Student: The target is thymidylate synthase from an unclassified Synechococcus.

Target sequence: MVDLLPPALADGSGGVSQVLEDRESALQRRRDAEVLLAQFVRGQMTRHYWGHFAASLEDLGLLTGEHLEARVERGDGYSRLWLMPRRGGEAFLADVRLRGDRLERRLCRGDASSAAQGPSLGCPAGWNEFAAEEISNTWN

Starting minibinder: QNHPFFDPIYDKKTGILKLKMEQDGETVKMEFDKNFNLIPGKISRPISDKERQESEDFVEYFKKFL

A model of the two together, with the target as the first chain:
């Protein structure tokens, strides 16, 4: 039986339900991306320990999900993983680099529209740095 | 050269470092206490002297990130 809602309320209810579903999907994509960033950092530590940062997620045995396009940068003393949304939305960055004899890591998230304007050090303009301490880091 | 792959997971609350070592399709899981000493009862299988030394060397490297 129909839910007994007025047509106008049912239309409004439909709009609210879609917004909530979109937010939950975005949060799940954020959680998945942050796990992948953590895996990248750990993988690059072991690869650098053995001589060189890996040049790709494939070399690290990692895969991105269907919602994000992954790009790995490797330069003199650093490696970055960019996770860019295929359909817009939140993007992510992990930066692993040498500072003296130490590896430093930086995790960033922000709006994909501003990703290309990031500084060579730190997060892109308008993005937020975050710590991975709250992300569950378990082995598969 | 065929090097092991190390996957460290560090728990700040307990000070325990869990280390997975993968090589040639085999996996060894180890745990190190808050002083970074290998915990004998937390090794998933017996390890050789070489495997122990490689794991301890990697832990010294990992400390640079803490």
């Amino acid at each position: 039986m129909v839910d007994l809602l007025p047509p106008a309320l049912a239309d409004g209810s439909g709009g609210v339900s879609q917004v909530l579903e979109d937010r939950e999907s975005a949060l799940q994509r954020r959680r998945d991306a942050e796990v992948l960033l953590a895996q990248f950092v750990r993988g690059q530590m072991t690869r650098h320990y053995w001589g060189h940062f890996a040049a790709s997620l494939e070399d690290l045995g990692l895969l991105t999900g269907e919602h994000l396009e992954a790009r790995v940068e490797r330069g003199d003393g650093y490696s970055r993983l960019w996770l860019m949304p295929r359909r817009g939305g939140e993007a992510f960055l992990a930066d692993v680099r040498l500072r003296g004899d130490r590896l430093e890591r930086r995790l960033c998230r922000g709006d994909a529209s501003s990703a290309a304007q990031g500084p060579s050090l730190g997060c892109p303009a308008g993005w937020n740095e975050f710590a991975a301490e709250e992300i569950s880091n378990t082995w598969n | 050269q065929n090097h092991p792959f190390f996957d460290p997971i560090y728990d700040k609350k307990t000070g325990i470092l869990k280390l997975k070592m993968e090589q040639d399709g085999e996996t060894v899981k180890m745990e190190f206490d808050k002083n970074f000493n290998l915990i004998p009862g937390k090794i998933s299988r017996p390890i050789s002297d070489k495997e122990r030394q490689e794991s301890e060397d990697f832990v010294e490297y990992f400390k640079k990130f803490l």

Tutor: Every structure and outcome here is a prediction, with no experiment behind it.

Student: The first variant changes binder Lys29 to Arg and Lys64 to Asp. Lys29 rests against target Trp139, and the backbone of Lys64 hydrogen-bonds to target Arg102. What happens?

Tutor: Predicted affinity is lower than for the starting design, which remains our reference, the best so far. Arg29 still meets Trp139, but Asp64 only grazes Arg102, and binder Lys12 loses its salt bridge to target Glu133. Those lost polar links may explain the drop.

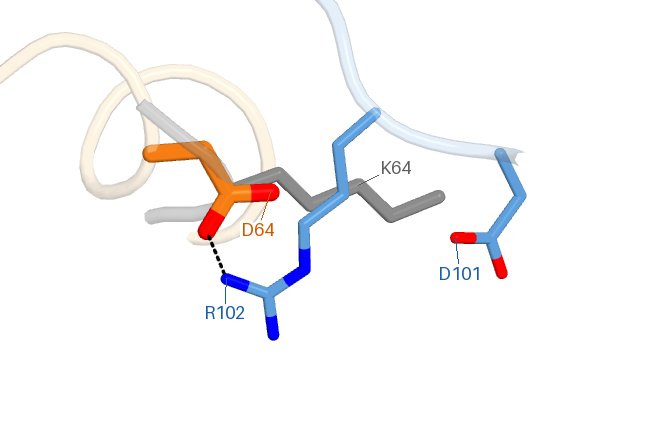
Lys64 to Asp beside target Asp101 and Arg102, with the old side chain gray, the new one orange and target residues blue. In every panel, a dashed line is a polar contact in that particular model; the text counts only contacts that most of the models share.

Student: What about Asp7 to Val with Lys29 to Tyr? Both old residues touch target Trp139. Asp7 also hydrogen-bonds to it through the backbone and forms a salt bridge with target Arg42.

Tutor: The modelled interaction gets weaker. Tyr29 keeps the tryptophan contact, while Val7 only leans on Arg42. Valine has no charge to pair with arginine, and losing both the salt bridge and the backbone bond is a likely cause.

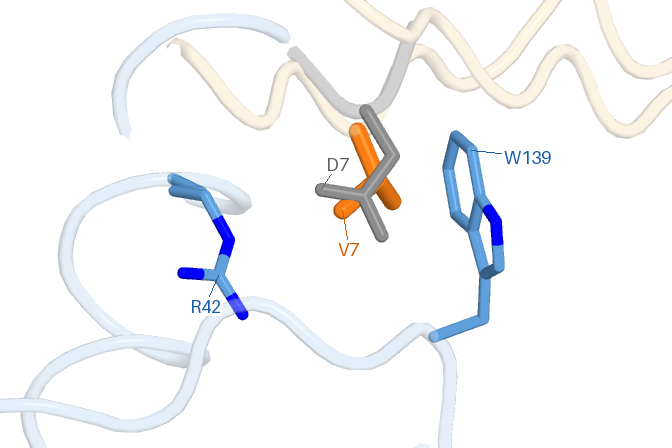
Asp7 to Val, with target Arg42 and Trp139.

Student: Next come His3 to Asp and Lys20 to Phe. His3 lies against target Trp50, and Lys20 against target Trp139.

Tutor: This pair lowers predicted affinity. The binder cannot be placed reliably, so there are no new contacts to show which edit matters.

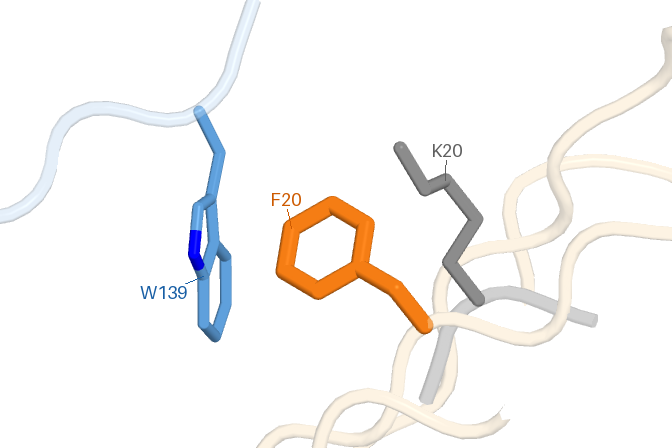
Lys20 to Phe, next to target Trp139.

Student: In the binder's helix, what do Glu54 to Val and Phe58 to Leu do? Glu54 hardly reaches target Tyr49, while Phe58 sits against both it and target Thr46.

Tutor: The modelled interaction gets much weaker, and no dependable bound structure emerges. Valine's poor fit in helices could contribute, as could the changed shape at position 58, but neither is tested alone.

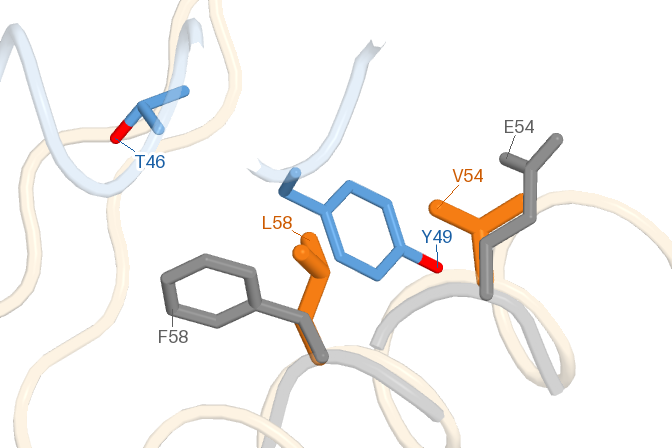
Phe58 to Leu and Glu54 to Val, with target Thr46 and Tyr49.

Student: Binder Lys18 and Lys20 both touch target Trp139. How do Lys18 to Trp and Lys20 to Tyr fare?

Tutor: Predicted affinity falls, and the binder's position is uncertain. Lysine can lay its flexible carbon chain along a tryptophan ring, and bulky aromatics may not reproduce that fit.

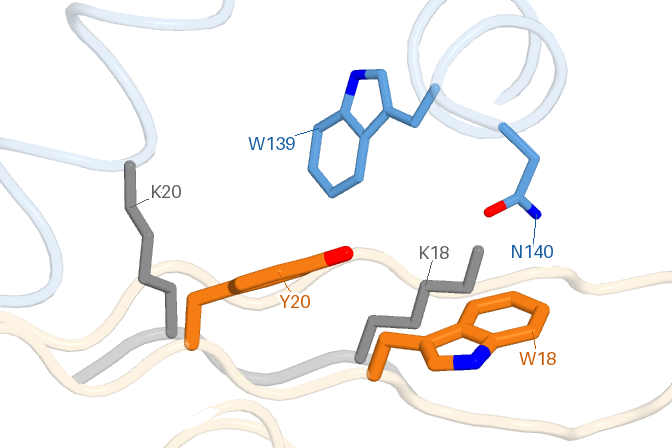
Lys18 to Trp and Lys20 to Tyr, near target Trp139 and Asn140.

Student: And if those same neighbours of Trp139 change by Lys18 to Glu and Lys20 to Arg?

Tutor: The result is a weaker modelled interaction, again without a trustworthy placement. Tryptophan's ring face favors positive charge, so glutamate may suit it poorly, though arginine could also be responsible.

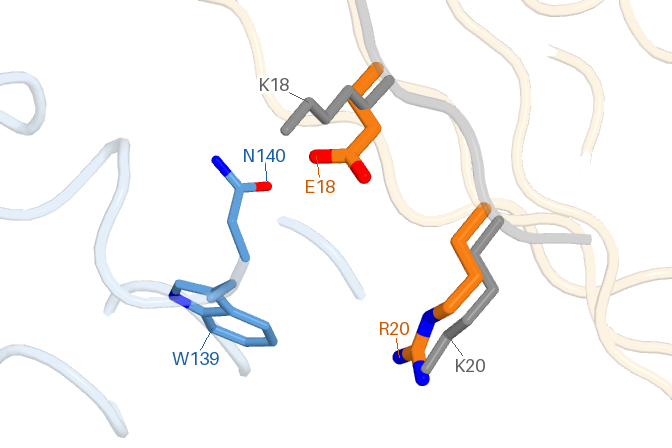
Lys20 to Arg and Lys18 to Glu, near target Trp139 and Asn140.

Student: Another variant pairs His3 to Pro with Asp7 to Thr. His3 contacts target Trp50, and Asp7 links target Arg42 and Trp139.

Tutor: Predicted affinity is lower, and how the binder sits is unresolved. Threonine cannot supply aspartate's salt bridge, which is plausibly part of the cost.

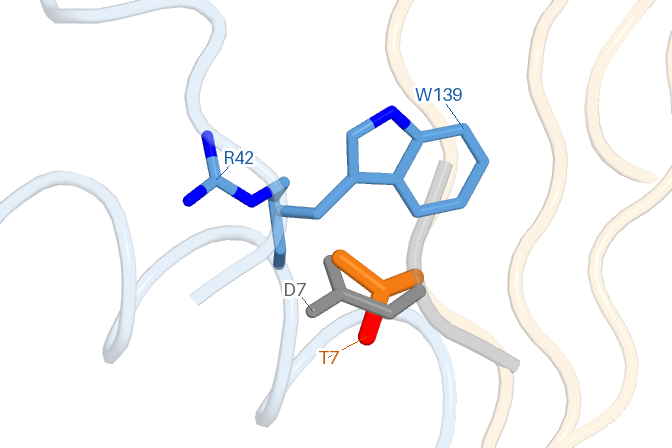
Asp7 to Thr, with target Arg42 and Trp139.

Student: What of Phe5 to Tyr and Glu54 to Asp? Phe5 covers target Gly43 and Thr46, and Glu54 just brushes target Tyr49.

Tutor: Predicted affinity is essentially unchanged, so neither edit is kept. Tyr5 covers the same residues, and Asp54 stays at the fringe. The ring seems to do the same job with or without a hydroxyl.

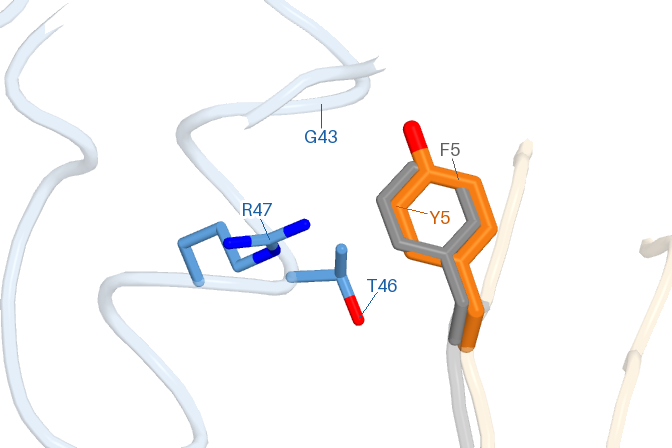
Phe5 to Tyr, with target Gly43, Thr46 and Arg47.

Student: How about Asp7 to Glu with Lys29 to Ala? Asp7 pairs with target Arg42, and both old residues touch target Trp139.

Tutor: The modelled interaction weakens, leaving no reliable arrangement to inspect. Glutamate keeps the charge but may reach too far, while alanine offers little surface to the tryptophan. Either could matter.

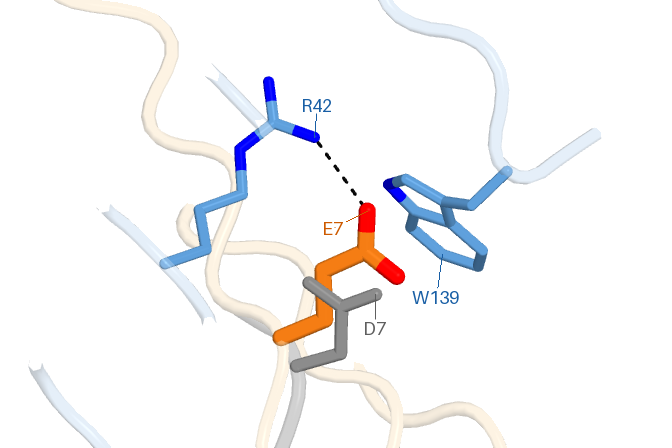
Asp7 to Glu, with target Arg42 and Trp139.

Student: Now take Phe58 to Val and Phe65 to His. Phe58 lies on target Thr46 and Tyr49, and Phe65 on target Met45 and Leu103.

Tutor: The modelled interaction is about as strong as before, and the reference stays. Val58 keeps only Tyr49. His65 touches Leu103 and hydrogen-bonds to the target backbone at Asp101 and Leu103. Elsewhere in the binder, Phe6 and Tyr61 gain packing, while Phe5 loses its packing and Lys12 its salt bridge. Gains and losses may cancel.

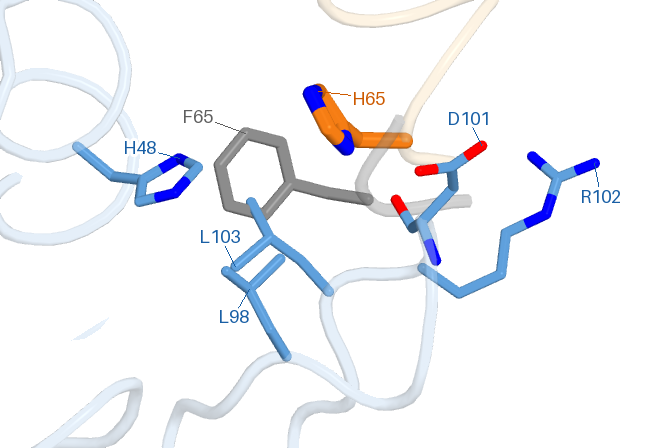
Phe65 to His, with the old binder laid onto the new pose, near target His48, Asp101, Arg102 and Leu103.

Student: What follows from Asp7 to Tyr and Tyr61 to Glu? Asp7 holds target Arg42 and Trp139. Tyr61 nestles among target Met45, Tyr49 and Leu103, hydrogen-bonding to target His48 and the Met45 backbone.

Tutor: Predicted affinity is far lower, with no clear placement for the binder. Putting a charge into a largely hydrophobic patch while removing the salt bridge probably disturbs two parts of the interface at once.

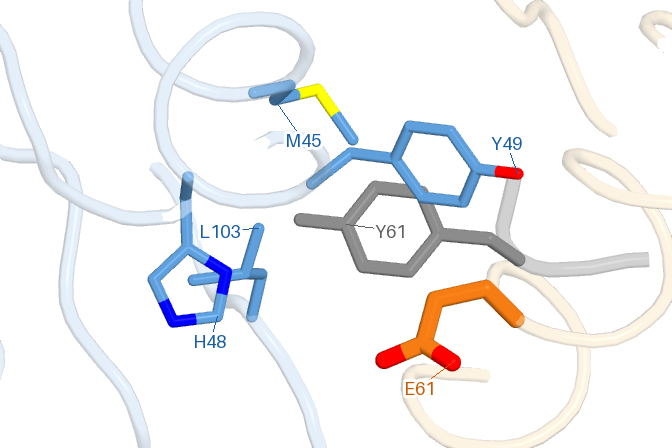
Tyr61 to Glu, among target Met45, His48, Tyr49 and Leu103.

Student: And Glu54 to Ser with Phe58 to Tyr? Glu54 skims target Tyr49, and Phe58 rests on it and target Thr46.

Tutor: The modelled interaction gets much stronger, and this variant becomes the reference. Tyr58 stays against Tyr49 and adds a hydrogen bond to Thr46, while Ser54 remains peripheral. A ring that both packs and bonds is the likelier explanation, though serine's share cannot be separated.

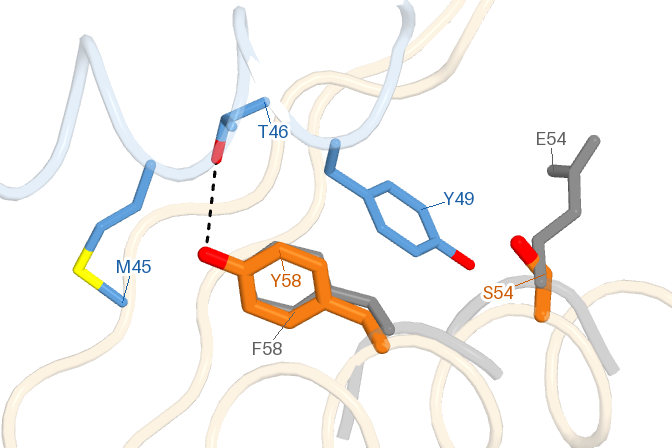
Phe58 to Tyr and Glu54 to Ser, with target Met45, Thr46 and Tyr49.

Student: From that reference, what do Leu19 to Glu and Phe65 to Tyr do? Leu19 scarcely meets target Trp139, and Phe65 contacts target Met45 and Leu103.

Tutor: Predicted affinity is higher, so both edits join the reference. Tyr65 keeps the old contacts, adds target Arg102 and Arg105, and hydrogen-bonds to the Leu103 backbone, while its own backbone bonds to Arg105. Glu19 stays marginal, suggesting that tyrosine's wider network matters more. Meanwhile, binder Tyr58 shifts its bond to the backbone of target Thr46, binder Tyr61 loses its bond to Met45, and binder Pro8 leaves target Arg42.

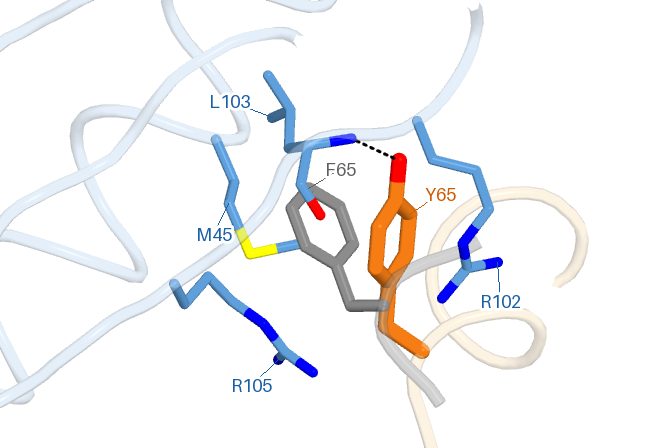
Phe65 to Tyr, with target Met45, Arg102, Leu103 and Arg105.

Student: What about Phe5 to Ala and Tyr65 to His? Phe5 now covers target Gly43, Thr46 and Arg47, and Tyr65 has the network you just described.

Tutor: Predicted affinity drops sharply. Ala5 makes no lasting contact. His65 keeps target Arg102 and Leu103 but loses Met45 and Arg105, and binder Tyr58 and Lys64 lose their hydrogen bonds. Histidine was tolerated here earlier, but now it replaces a better-connected tyrosine while the Phe5 ring also goes, which may explain the difference.

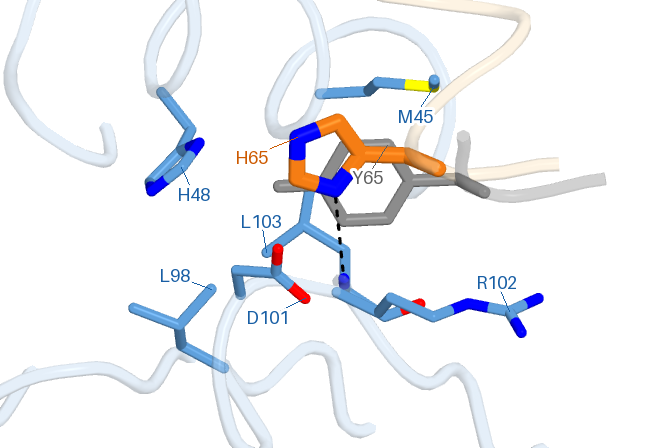
Tyr65 to His, with the old binder laid onto the new pose, near target Met45, Asp101, Arg102 and Leu103.

Student: Next are Phe6 to Leu and Lys20 to Tyr. Phe6 lies against target Trp50 and bonds through its backbone to target Thr46, while Lys20 touches target Trp139.

Tutor: A much weaker modelled interaction results, and the bound geometry is uncertain. Leucine retains the backbone groups, so lost ring packing is a possible cause, as is replacing the lysine.

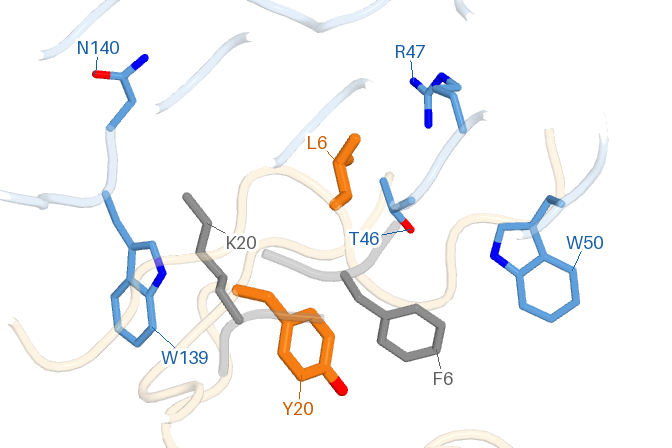
Phe6 to Leu and Lys20 to Tyr, with the variant laid onto the earlier design's pose, near target Thr46, Trp50 and Trp139.

Student: And Asp7 to His with Lys20 to Arg? Asp7 still pairs with target Arg42 and bonds to target Trp139, which Lys20 also touches.

Tutor: Predicted affinity is much lower. His7 has no stable contact, and Arg20 only grazes Trp139, although binder Tyr61 regains packing on target Met45. The loosened hold on Arg42 and Trp139 probably outweighs that gain.

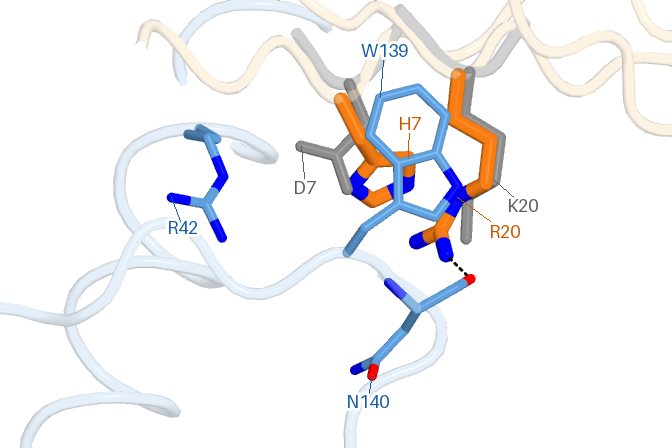
Asp7 to His and Lys20 to Arg, with target Arg42, Trp139 and Asn140.

Student: Which design comes out best overall?

Tutor: The one carrying Leu19 to Glu, Glu54 to Ser, Phe58 to Tyr and Phe65 to Tyr. Its interface is confidently modelled, and its predicted affinity is far higher than the starting design's.

Final sequence: QNHPFFDPIYDKKTGILKEKMEQDGETVKMEFDKNFNLIPGKISRPISDKERQSSEDYVEYFKKYL

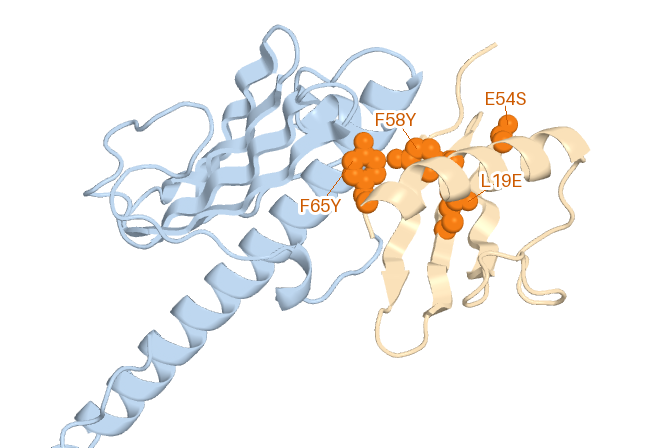
The whole final complex, with the target pale blue, the binder pale orange and side chains that differ from the start as orange spheres.

Student: So what does this target want from a binder?

Tutor: On the binder's helix, the predictions favor rings that can also hydrogen-bond: Tyr58 against target Thr46 and Tyr49, and Tyr65 against target Met45, Arg102, Leu103 and Arg105. They also favor keeping binder Tyr61 on target Tyr49, and the binder's Phe5 and Phe6 rings along the target helix from Gly43 to Trp50. Binder Asp7 supplies a short acidic side chain for target Arg42, while binder Lys18, Lys20 and Lys29 surround target Trp139 with long, flexible chains.

The predictions argue against replacing Asp7 or those lysines, even with residues of like charge, and against removing the rings at binder positions 5, 6 and 61. Because every variant carries paired edits, these preferences are inferences from recurring patterns and modelled contacts.